Q: What is the starting design, and how does it sit on its target?

A: The target is a type III secretion system chaperone from a Parachlamydiaceae bacterium, and the binder is an 80-residue helical minibinder. All structures and outcomes here come from computed models of the interface, not from measurement.

Target: MLEKLIENLIPDMELGNTKLASEVPGTYAIPLDDGLTVLISEIPNGISLKCSVAPYPKVHEEIFSTQAMLGNLFGQGTRGATLGLSNDGNTLTLTQIIDYNIDYKEFKELLEDFINAVDFWRDEALNHK

Starting binder: SKRFAEIIKKLAELFEKYAPDKSEIIEEFKEVFRKAEEGEHGHYSDNEIKMEFYKVFRKWLESGGKLSKEMFKEIFEIFQ

Predicted complex (target, then binder):
């Protein structure tokens, strides 16, 4: 149950004064240090993590797309998450689906890995030349 | 693994869709898929299959292939 995982997360990430619940039932917004937000949602088969990581690079776009594809293939800076693209094509995204029973300890480790992947790929996108 | 072999299959089909005139390279992508199927029986590790795919992908790039943002979006959908 996502609600209990989020309740346990609040003290561990010092989120006590942050409103995490969104208007959408079962969806929570976790703020990151750089102004980004991880959306964590209940879905029929588990839990979804999603972040809008950075604007998709407009210079040498095909080279960046190659890096992102190889990142998905080899797990480079993604681990269990997948790099993607927003529907309008302007934003690099990172998404992870947890389709199994997960306890809090594993959930926190997975979330920390996801945040690390966000940081890595945001740097890659913003520094892309 | 079975999921990884499925991903490789879909990638091979995608490259065939976008580069139908590069039949030799397309056949090499299909051979990577056949090796991925054998990996379900312990003949190849997922890492070996990834390296085989990468070698063919490099040939595709050297032949003038370009991975558009649109192709990447389709690739993302395959990894979902």
């Amino acid at each position: 149950m996502l609600e209990k995982l989020i309740e346990n997360l609040i003290p561990d990430m010092e989120l006590g004064n942050t409103k995490l619940a969104s208007e959408v039932p079962g969806t929570y917004a976790i703020p990151l240090d750089d102004g980004l937000t991880v959306l964590i949602s209940e879905i029929p088969n588990g839990i979804s993590l999603k972040c809008s990581v950075a604007p998709y690079p407009k210079v040498h776009e095909e080279i960046f797309s190659t890096q992102a594809m190889l990142g998905n293939l080899f797990g480079q800076g993604t681990r269990g998450a997948t790099l993607g693209l927003s529907n309008d094509g302007n934003t690099l995204t990172l998404t992870q689906i947890i389709d199994y029973n997960i306890d809090y300890k594993e959930f926190k480790e997975l979330l920390e890995d996801f945040i690390n992947a966000v940081d890595f790929w945001r740097d890659e996108a913003l520094n892309h030349k | 693994s079975k999921r990884f072999a499925e991903i490789i299959k879909k990638l091979a089909e995608l490259f065939e869709k976008y580069a139908p005139d590069k039949s030799e390279i397309i056949e090499e992508f299909k051979e990577v898929f056949r090796k991925a199927e054998e990996g379900e029986h312990g003949h190849y590790s997922d890492n070996e299959i990834k390296m085989e795919f990468y070698k063919v992908f490099r040939k595709w790039l050297e032949s003038g292939g370009k991975l558009s943002k649109e192709m990447f979006k389709e690739i993302f959908e395959i990894f979902q």

The binder's third helix lies against a largely hydrophobic helical face of the target, including Met69, Leu70, Leu73 and Phe74. Its fourth helix reaches across to the target's strand at Thr82 to Leu85.

Q: The first candidate changes lysine 69 to arginine. In the fourth helix, this lysine touches the target's Tyr56 and Leu85, forms a salt bridge with Glu61 and hydrogen-bonds to the Gly89 backbone. What happens?

A: Predicted affinity is essentially unchanged, so the starting design remains the incumbent, the best so far. Arginine keeps those contacts and adds a hydrogen bond to target Asn90, with no evident benefit.

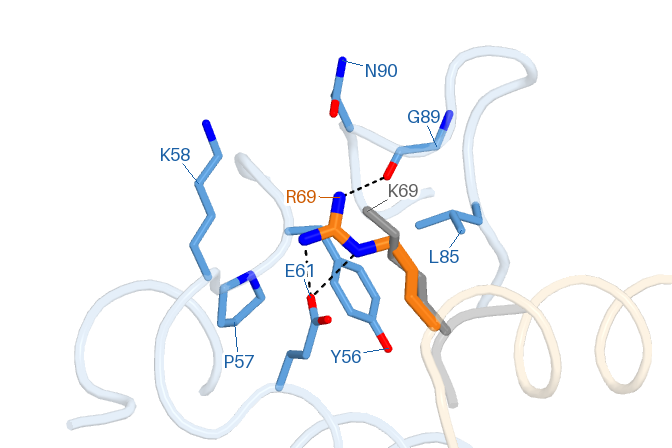
Lysine 69 to arginine near target Tyr56, Glu61 and Asn90, with the old side chain gray, the new one orange and target residues blue. The close-ups each come from a single predicted structure, whose polar contacts are dashed; the text goes by what most predictions agree on, which may be fewer bonds.

Q: What about leucine 61 to glutamine, where the third-helix leucine only grazes target Thr66?

A: The calculation favors it, and it becomes the incumbent. Glutamine also only grazes Thr66, while binder Phe57 loses contact with target Leu70. A polar group may suit this spot beside a threonine, but the contacts do not explain the gain.

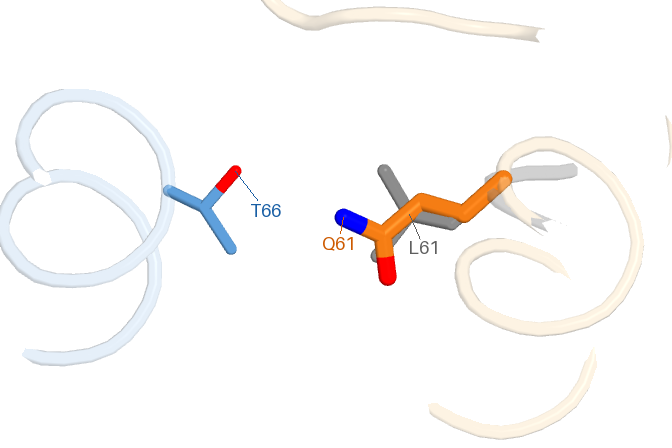
Leucine 61 to glutamine beside target Thr66.

Q: Lysine 73, in the fourth helix, rests on target Leu85 and hydrogen-bonds to the Asn87 backbone. How does lysine 73 to glutamate fare?

A: It is a large predicted loss, with no reliable binding arrangement, and is dropped. Glutamate cannot donate that hydrogen bond, and its negative charge may be unwelcome near this acidic target.

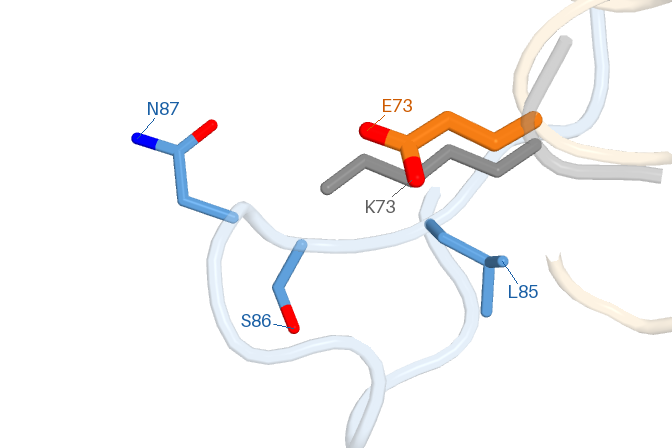
Lysine 73 to glutamate near target Leu85, Ser86 and Asn87.

Q: And histidine 41 to tyrosine, at a second-helix position with no consistent target contact?

A: The calculation sees no real difference, and histidine stays. Tyrosine makes no lasting contact either.

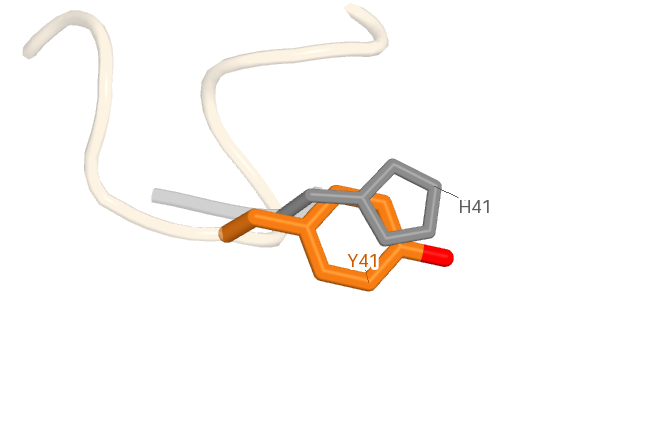
Histidine 41 to tyrosine, with no target residue close enough to draw.

Q: Leucine 67, in the loop before the fourth helix, lies against target Ser65 and Met69. What does leucine 67 to isoleucine do?

A: It is predicted to stabilize the complex and is carried forward. Isoleucine touches the same residues, so the contacts offer no explanation. Its different branching may fit the loop in this particular design.

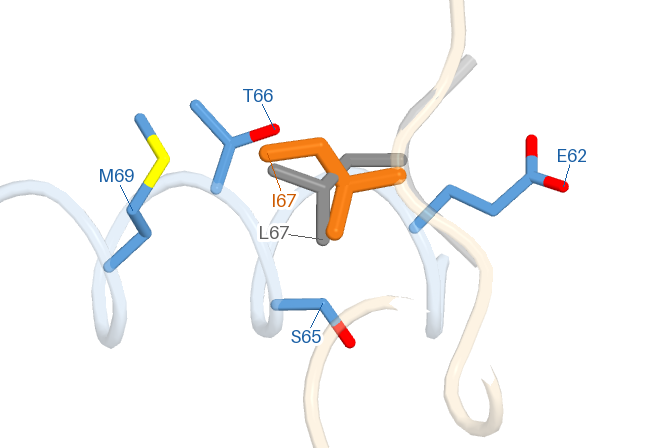
Leucine 67 to isoleucine near target Ser65 and Met69.

Q: Next come phenylalanine 15 to tyrosine and phenylalanine 76 to leucine together. Phe15, in the first helix, touches target Met69, while Phe76, in the fourth, covers target Thr82, Leu83 and Gly84. The result?

A: The pair is expected to make a much weaker binder, and the incumbent stands. Tyr15 hardly reaches Met69, and Leu76 shifts to Gly84 and Leu85. Binder Ile67 trades target Met69 for Thr66, and binder Lys69 no longer rests against target Tyr56 and Glu61. A smaller side chain may cover the strand poorly, though either substitution could be responsible.

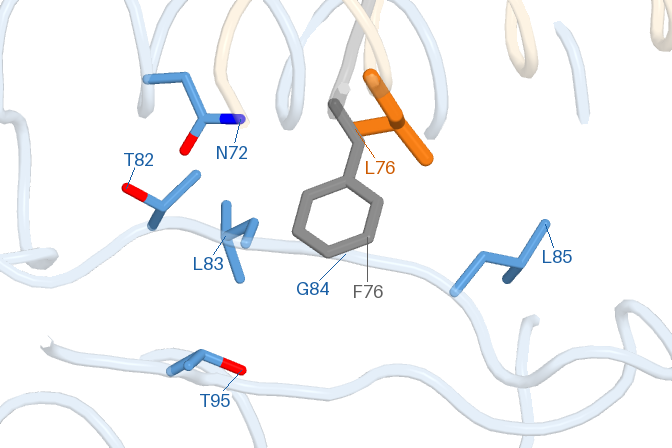
Phenylalanine 76 to leucine over target Thr82, Leu83, Gly84 and Leu85.

Q: What of phenylalanine 53 to glutamate with isoleucine 75 to valine? Phe53, in the third helix, contacts target Leu73, and Ile75, in the fourth, contacts target Met69.

A: The calculation strongly disfavors them, and neither is kept. The model cannot place the binder with confidence. Putting a charge against a hydrophobic patch is a plausible cause, but the shorter valine may also contribute.

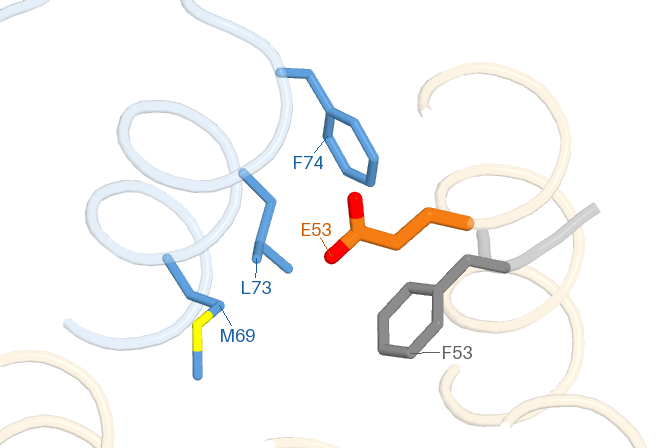
Phenylalanine 53 to glutamate near target Met69, Leu73 and Phe74.

Q: Lysine 69 to arginine now returns, on a design carrying Gln61 and Ile67. The lysine touches target Tyr56, Glu61, Leu85 and Gly89, with its salt bridge and hydrogen bond intact. What is the outcome here?

A: Predicted affinity is lower, so lysine stays. Arginine retains both polar interactions and again reaches target Asn90, but loses close packing with Glu61 and Gly89. Since the same substitution is neutral in the starting design, the fit of its bulkier tip seems to depend on the surroundings.

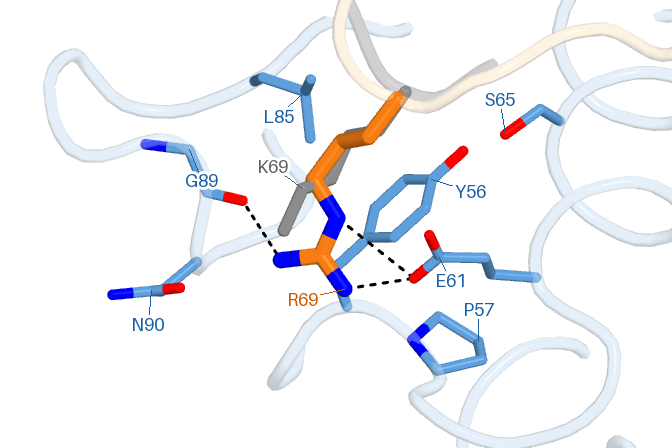
Lysine 69 to arginine among target Tyr56, Glu61, Leu85, Gly89 and Asn90.

Q: Phenylalanine 72, in the fourth helix, sits among target Tyr56, Ser65, Ala68, Met69, Leu83 and Gly84. How does phenylalanine 72 to methionine compare?

A: This candidate is expected to be a stronger binder and takes over as incumbent. Methionine keeps only Ser65, Ala68 and Met69, but binder Phe76 now reaches target Tyr56, Ala68 and Leu85, giving up Thr82. Binder Lys69 loses packing with target Glu61 and Leu85. The slimmer, flexible methionine probably lets Phe76 settle between the target's helix and strand.

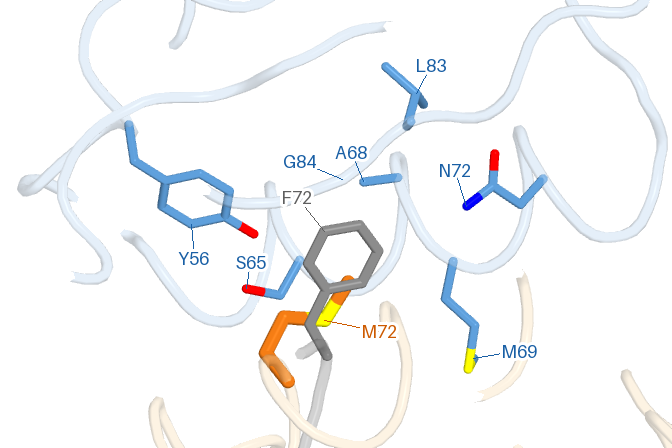
Phenylalanine 72 to methionine near target Tyr56, Ser65, Ala68 and Met69.

Q: And lysine 66 to arginine, where the loop lysine just brushes target Glu62?

A: Predicted affinity stays about level, and the incumbent is unchanged. Arginine lies against Glu62 and forms a salt bridge, but competition from water may leave such a pair little net value.

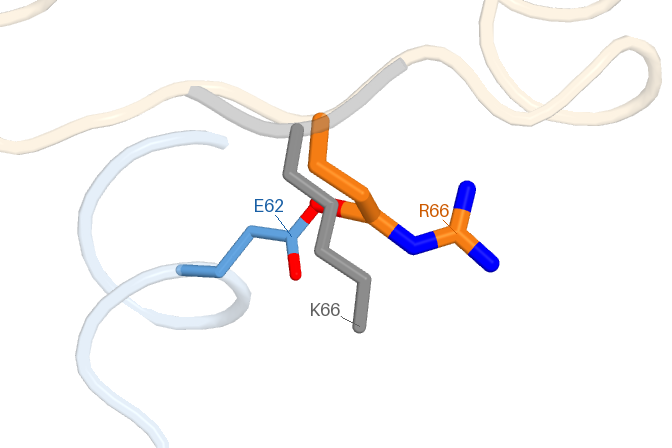
Lysine 66 to arginine beside target Glu62.

Q: Another candidate combines phenylalanine 53 to methionine with glutamine 61 to arginine. In the incumbent, Phe53 touches target Met69 and Leu73, and Gln61 hydrogen-bonds to target Thr66. What follows?

A: The pair is predicted to destabilize the complex greatly and is set aside. Met53 only skims Leu73, and Arg61 exchanges the Thr66 bond for a salt bridge with target Glu62. Binder Phe15 gains contact with target Met69, but binder Lys50 loses its hydrogen bond to the target's Leu73 backbone. Lost aromatic packing may matter, although the substitutions cannot be separated.

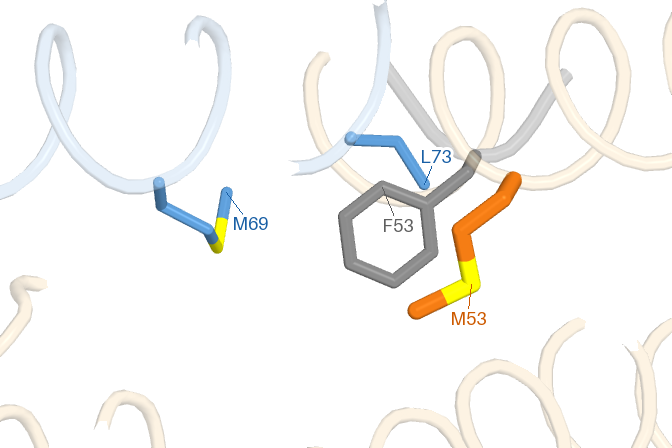
Phenylalanine 53 to methionine near target Met69 and Leu73.

Q: Tyrosine 54, in the third helix, leans on target Leu70 and Phe74. What about tyrosine 54 to phenylalanine?

A: The calculation is indifferent, and tyrosine remains. Phenylalanine makes the same contacts, suggesting that the hydroxyl adds little.

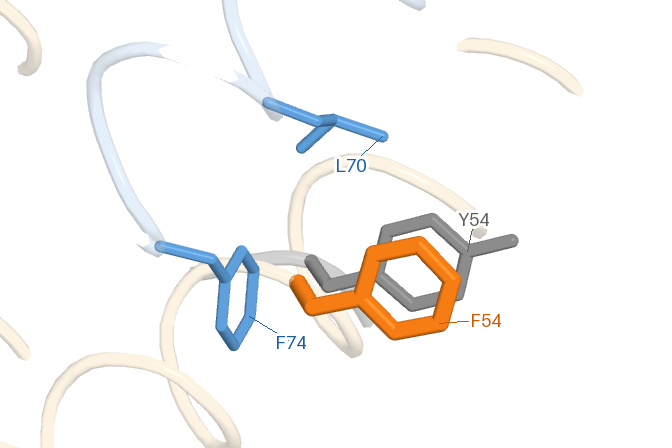
Tyrosine 54 to phenylalanine against target Leu70 and Phe74.

Q: What happens with serine 23 to proline plus isoleucine 67 to leucine? Ser23, in the second helix, has no regular target contact, and Ile67 touches target Ser65 and Met69.

A: Together they give a predicted gain and form the new incumbent. Pro23 stays clear of the target. The restored Leu67 now touches target Glu62, Ser65 and Thr66, with a backbone hydrogen bond to Glu62, which binder Gln61 also hydrogen-bonds. Binder Phe4 and Phe15 pick up target Leu73 and Met69, respectively, while binder Lys50 loses its backbone bond to Leu73 and binder Met72 leaves Met69.

Proline may stiffen the binder, or leucine may fit better now that Met72 is present. Neither can take sole credit.

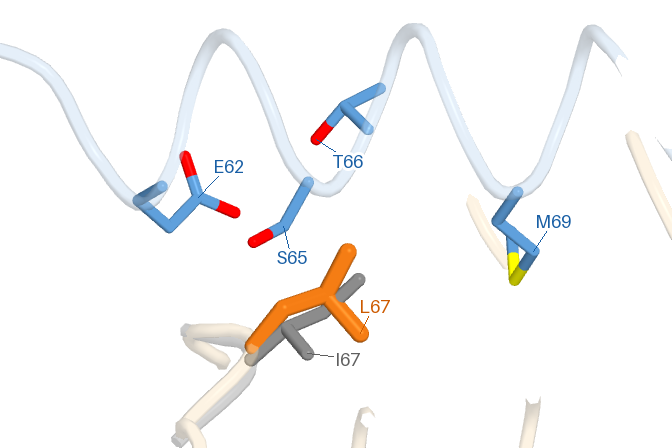
Isoleucine 67 to leucine near target Glu62, Ser65, Thr66 and Met69.

Q: Consider phenylalanine 15 to alanine with phenylalanine 76 to histidine. Phe15 meets target Met69, and Phe76 nestles among target Tyr56, Ala68 and Leu83 to Leu85. How do they fare?

A: Predicted affinity is far lower, and both are discarded. No dependable pose emerges. Alanine removes a ring that may also support the binder's core, and histidine brings polarity into a hydrophobic site, so either could do harm.

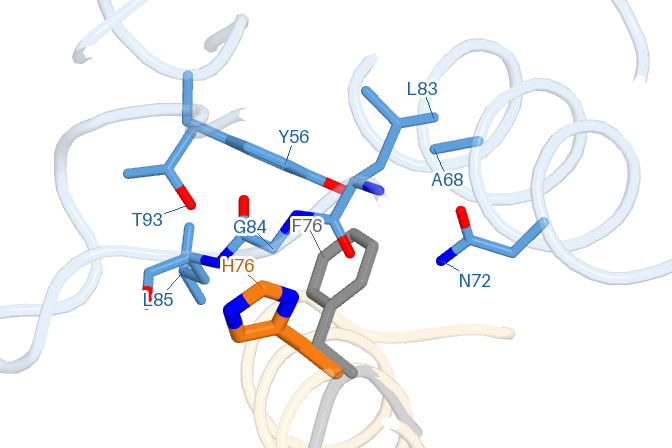
Phenylalanine 76 to histidine, overlaid on the earlier design's pose, near target Tyr56, Ala68 and Leu83 to Leu85.

Q: And isoleucine 8 to glycine with leucine 11 to methionine, both first-helix residues that make only glancing contact with target Leu73?

A: They are heavily disfavored by the calculation, so the incumbent holds. The binder's placement becomes uncertain. Glycine tends to weaken helices and could leave a cavity in the binder, though methionine's share is unknown.

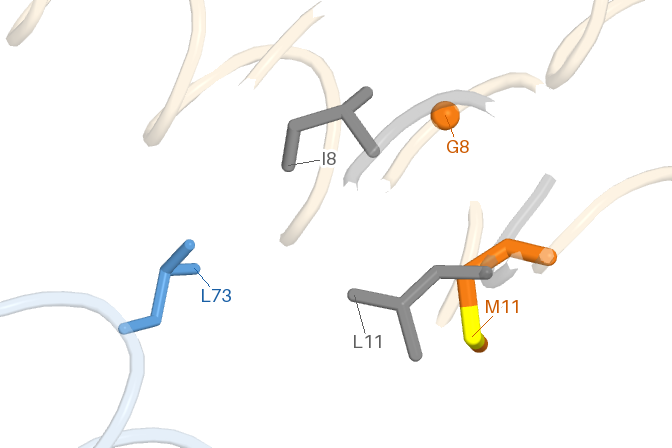
Isoleucine 8 to glycine and leucine 11 to methionine near target Leu73.

Q: Phenylalanine 79, late in the fourth helix, contacts target Asn72 and Leu73. What does phenylalanine 79 to leucine bring?

A: It brings a large predicted loss and is not kept. Leucine holds Asn72 but misses Leu73. Binder Phe4 also loses target Leu73, and binder Phe53 loses target Met69, although binder Lys50 regains its backbone hydrogen bond. The ring likely holds together an aromatic cluster over this patch.

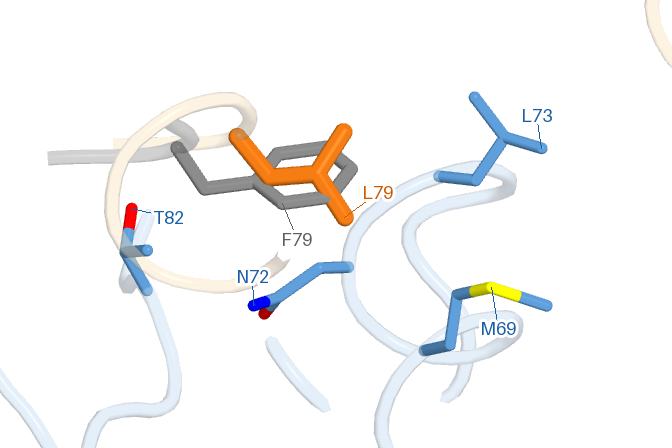
Phenylalanine 79 to leucine near target Met69, Asn72 and Leu73.

Q: What about phenylalanine 76 to lysine, replacing the ring that touches target Tyr56, Ala68, Leu83, Gly84 and Leu85?

A: A far weaker binder is expected, and phenylalanine stays. The model finds no convincing way to dock it. Burying a charge here is probably costly, and the leucine and histidine candidates, though each has a second substitution, also fit a preference for a large hydrophobic ring.

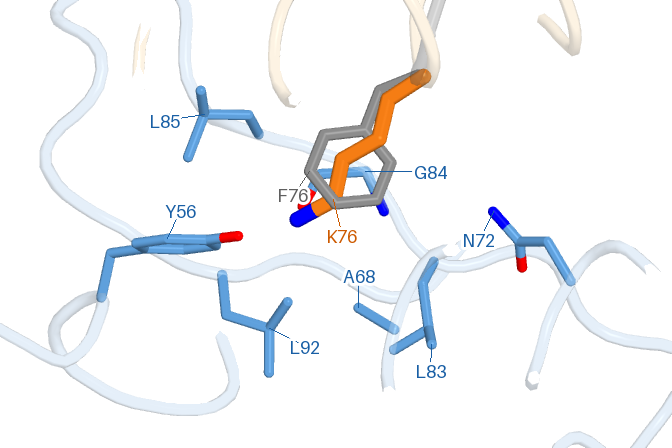
Phenylalanine 76 to lysine, overlaid on the earlier design's pose, near target Tyr56, Ala68 and Leu83 to Leu85.

Q: Which design is best overall?

A: It is the one carrying serine 23 to proline, leucine 61 to glutamine and phenylalanine 72 to methionine, with position 67 back at leucine. Its interface is confidently modelled, and its predicted affinity is far higher than the starting design's.

Final binder: SKRFAEIIKKLAELFEKYAPDKPEIIEEFKEVFRKAEEGEHGHYSDNEIKMEFYKVFRKWQESGGKLSKEMMKEIFEIFQ

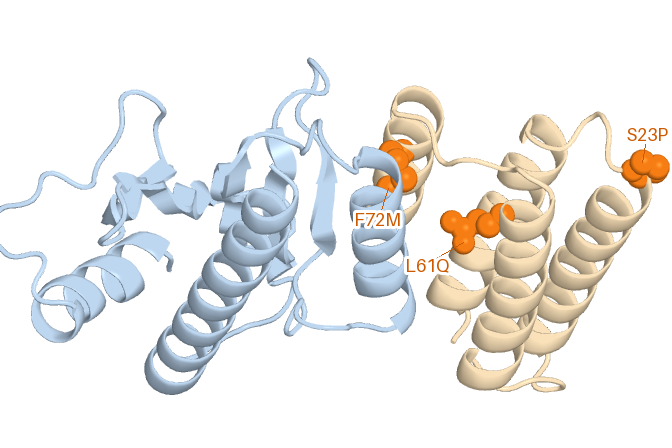
The whole final complex, with the target pale blue, the binder pale orange and side chains that differ from the start as orange spheres.

Q: So what does this target want from a binder?

A: The predictions favor phenylalanine at binder position 76, between the target's helix and strand, with the slimmer methionine beside it at 72. They also favor phenylalanine at 79, and probably at 53 and 15, over target Met69 and Leu73. Either tyrosine or phenylalanine at binder position 54 serves against target Leu70 and Phe74.

Around this center, they favor glutamine at binder position 61, a branched hydrophobic residue at 67 chosen in context, and lysine at 69. Extra hydrogen bonds or salt bridges from arginine bring no predicted gain. The changes to avoid are glutamate at 73, charge in the hydrophobic center, a smaller side chain at 79 and, less certainly, glycine within the first helix.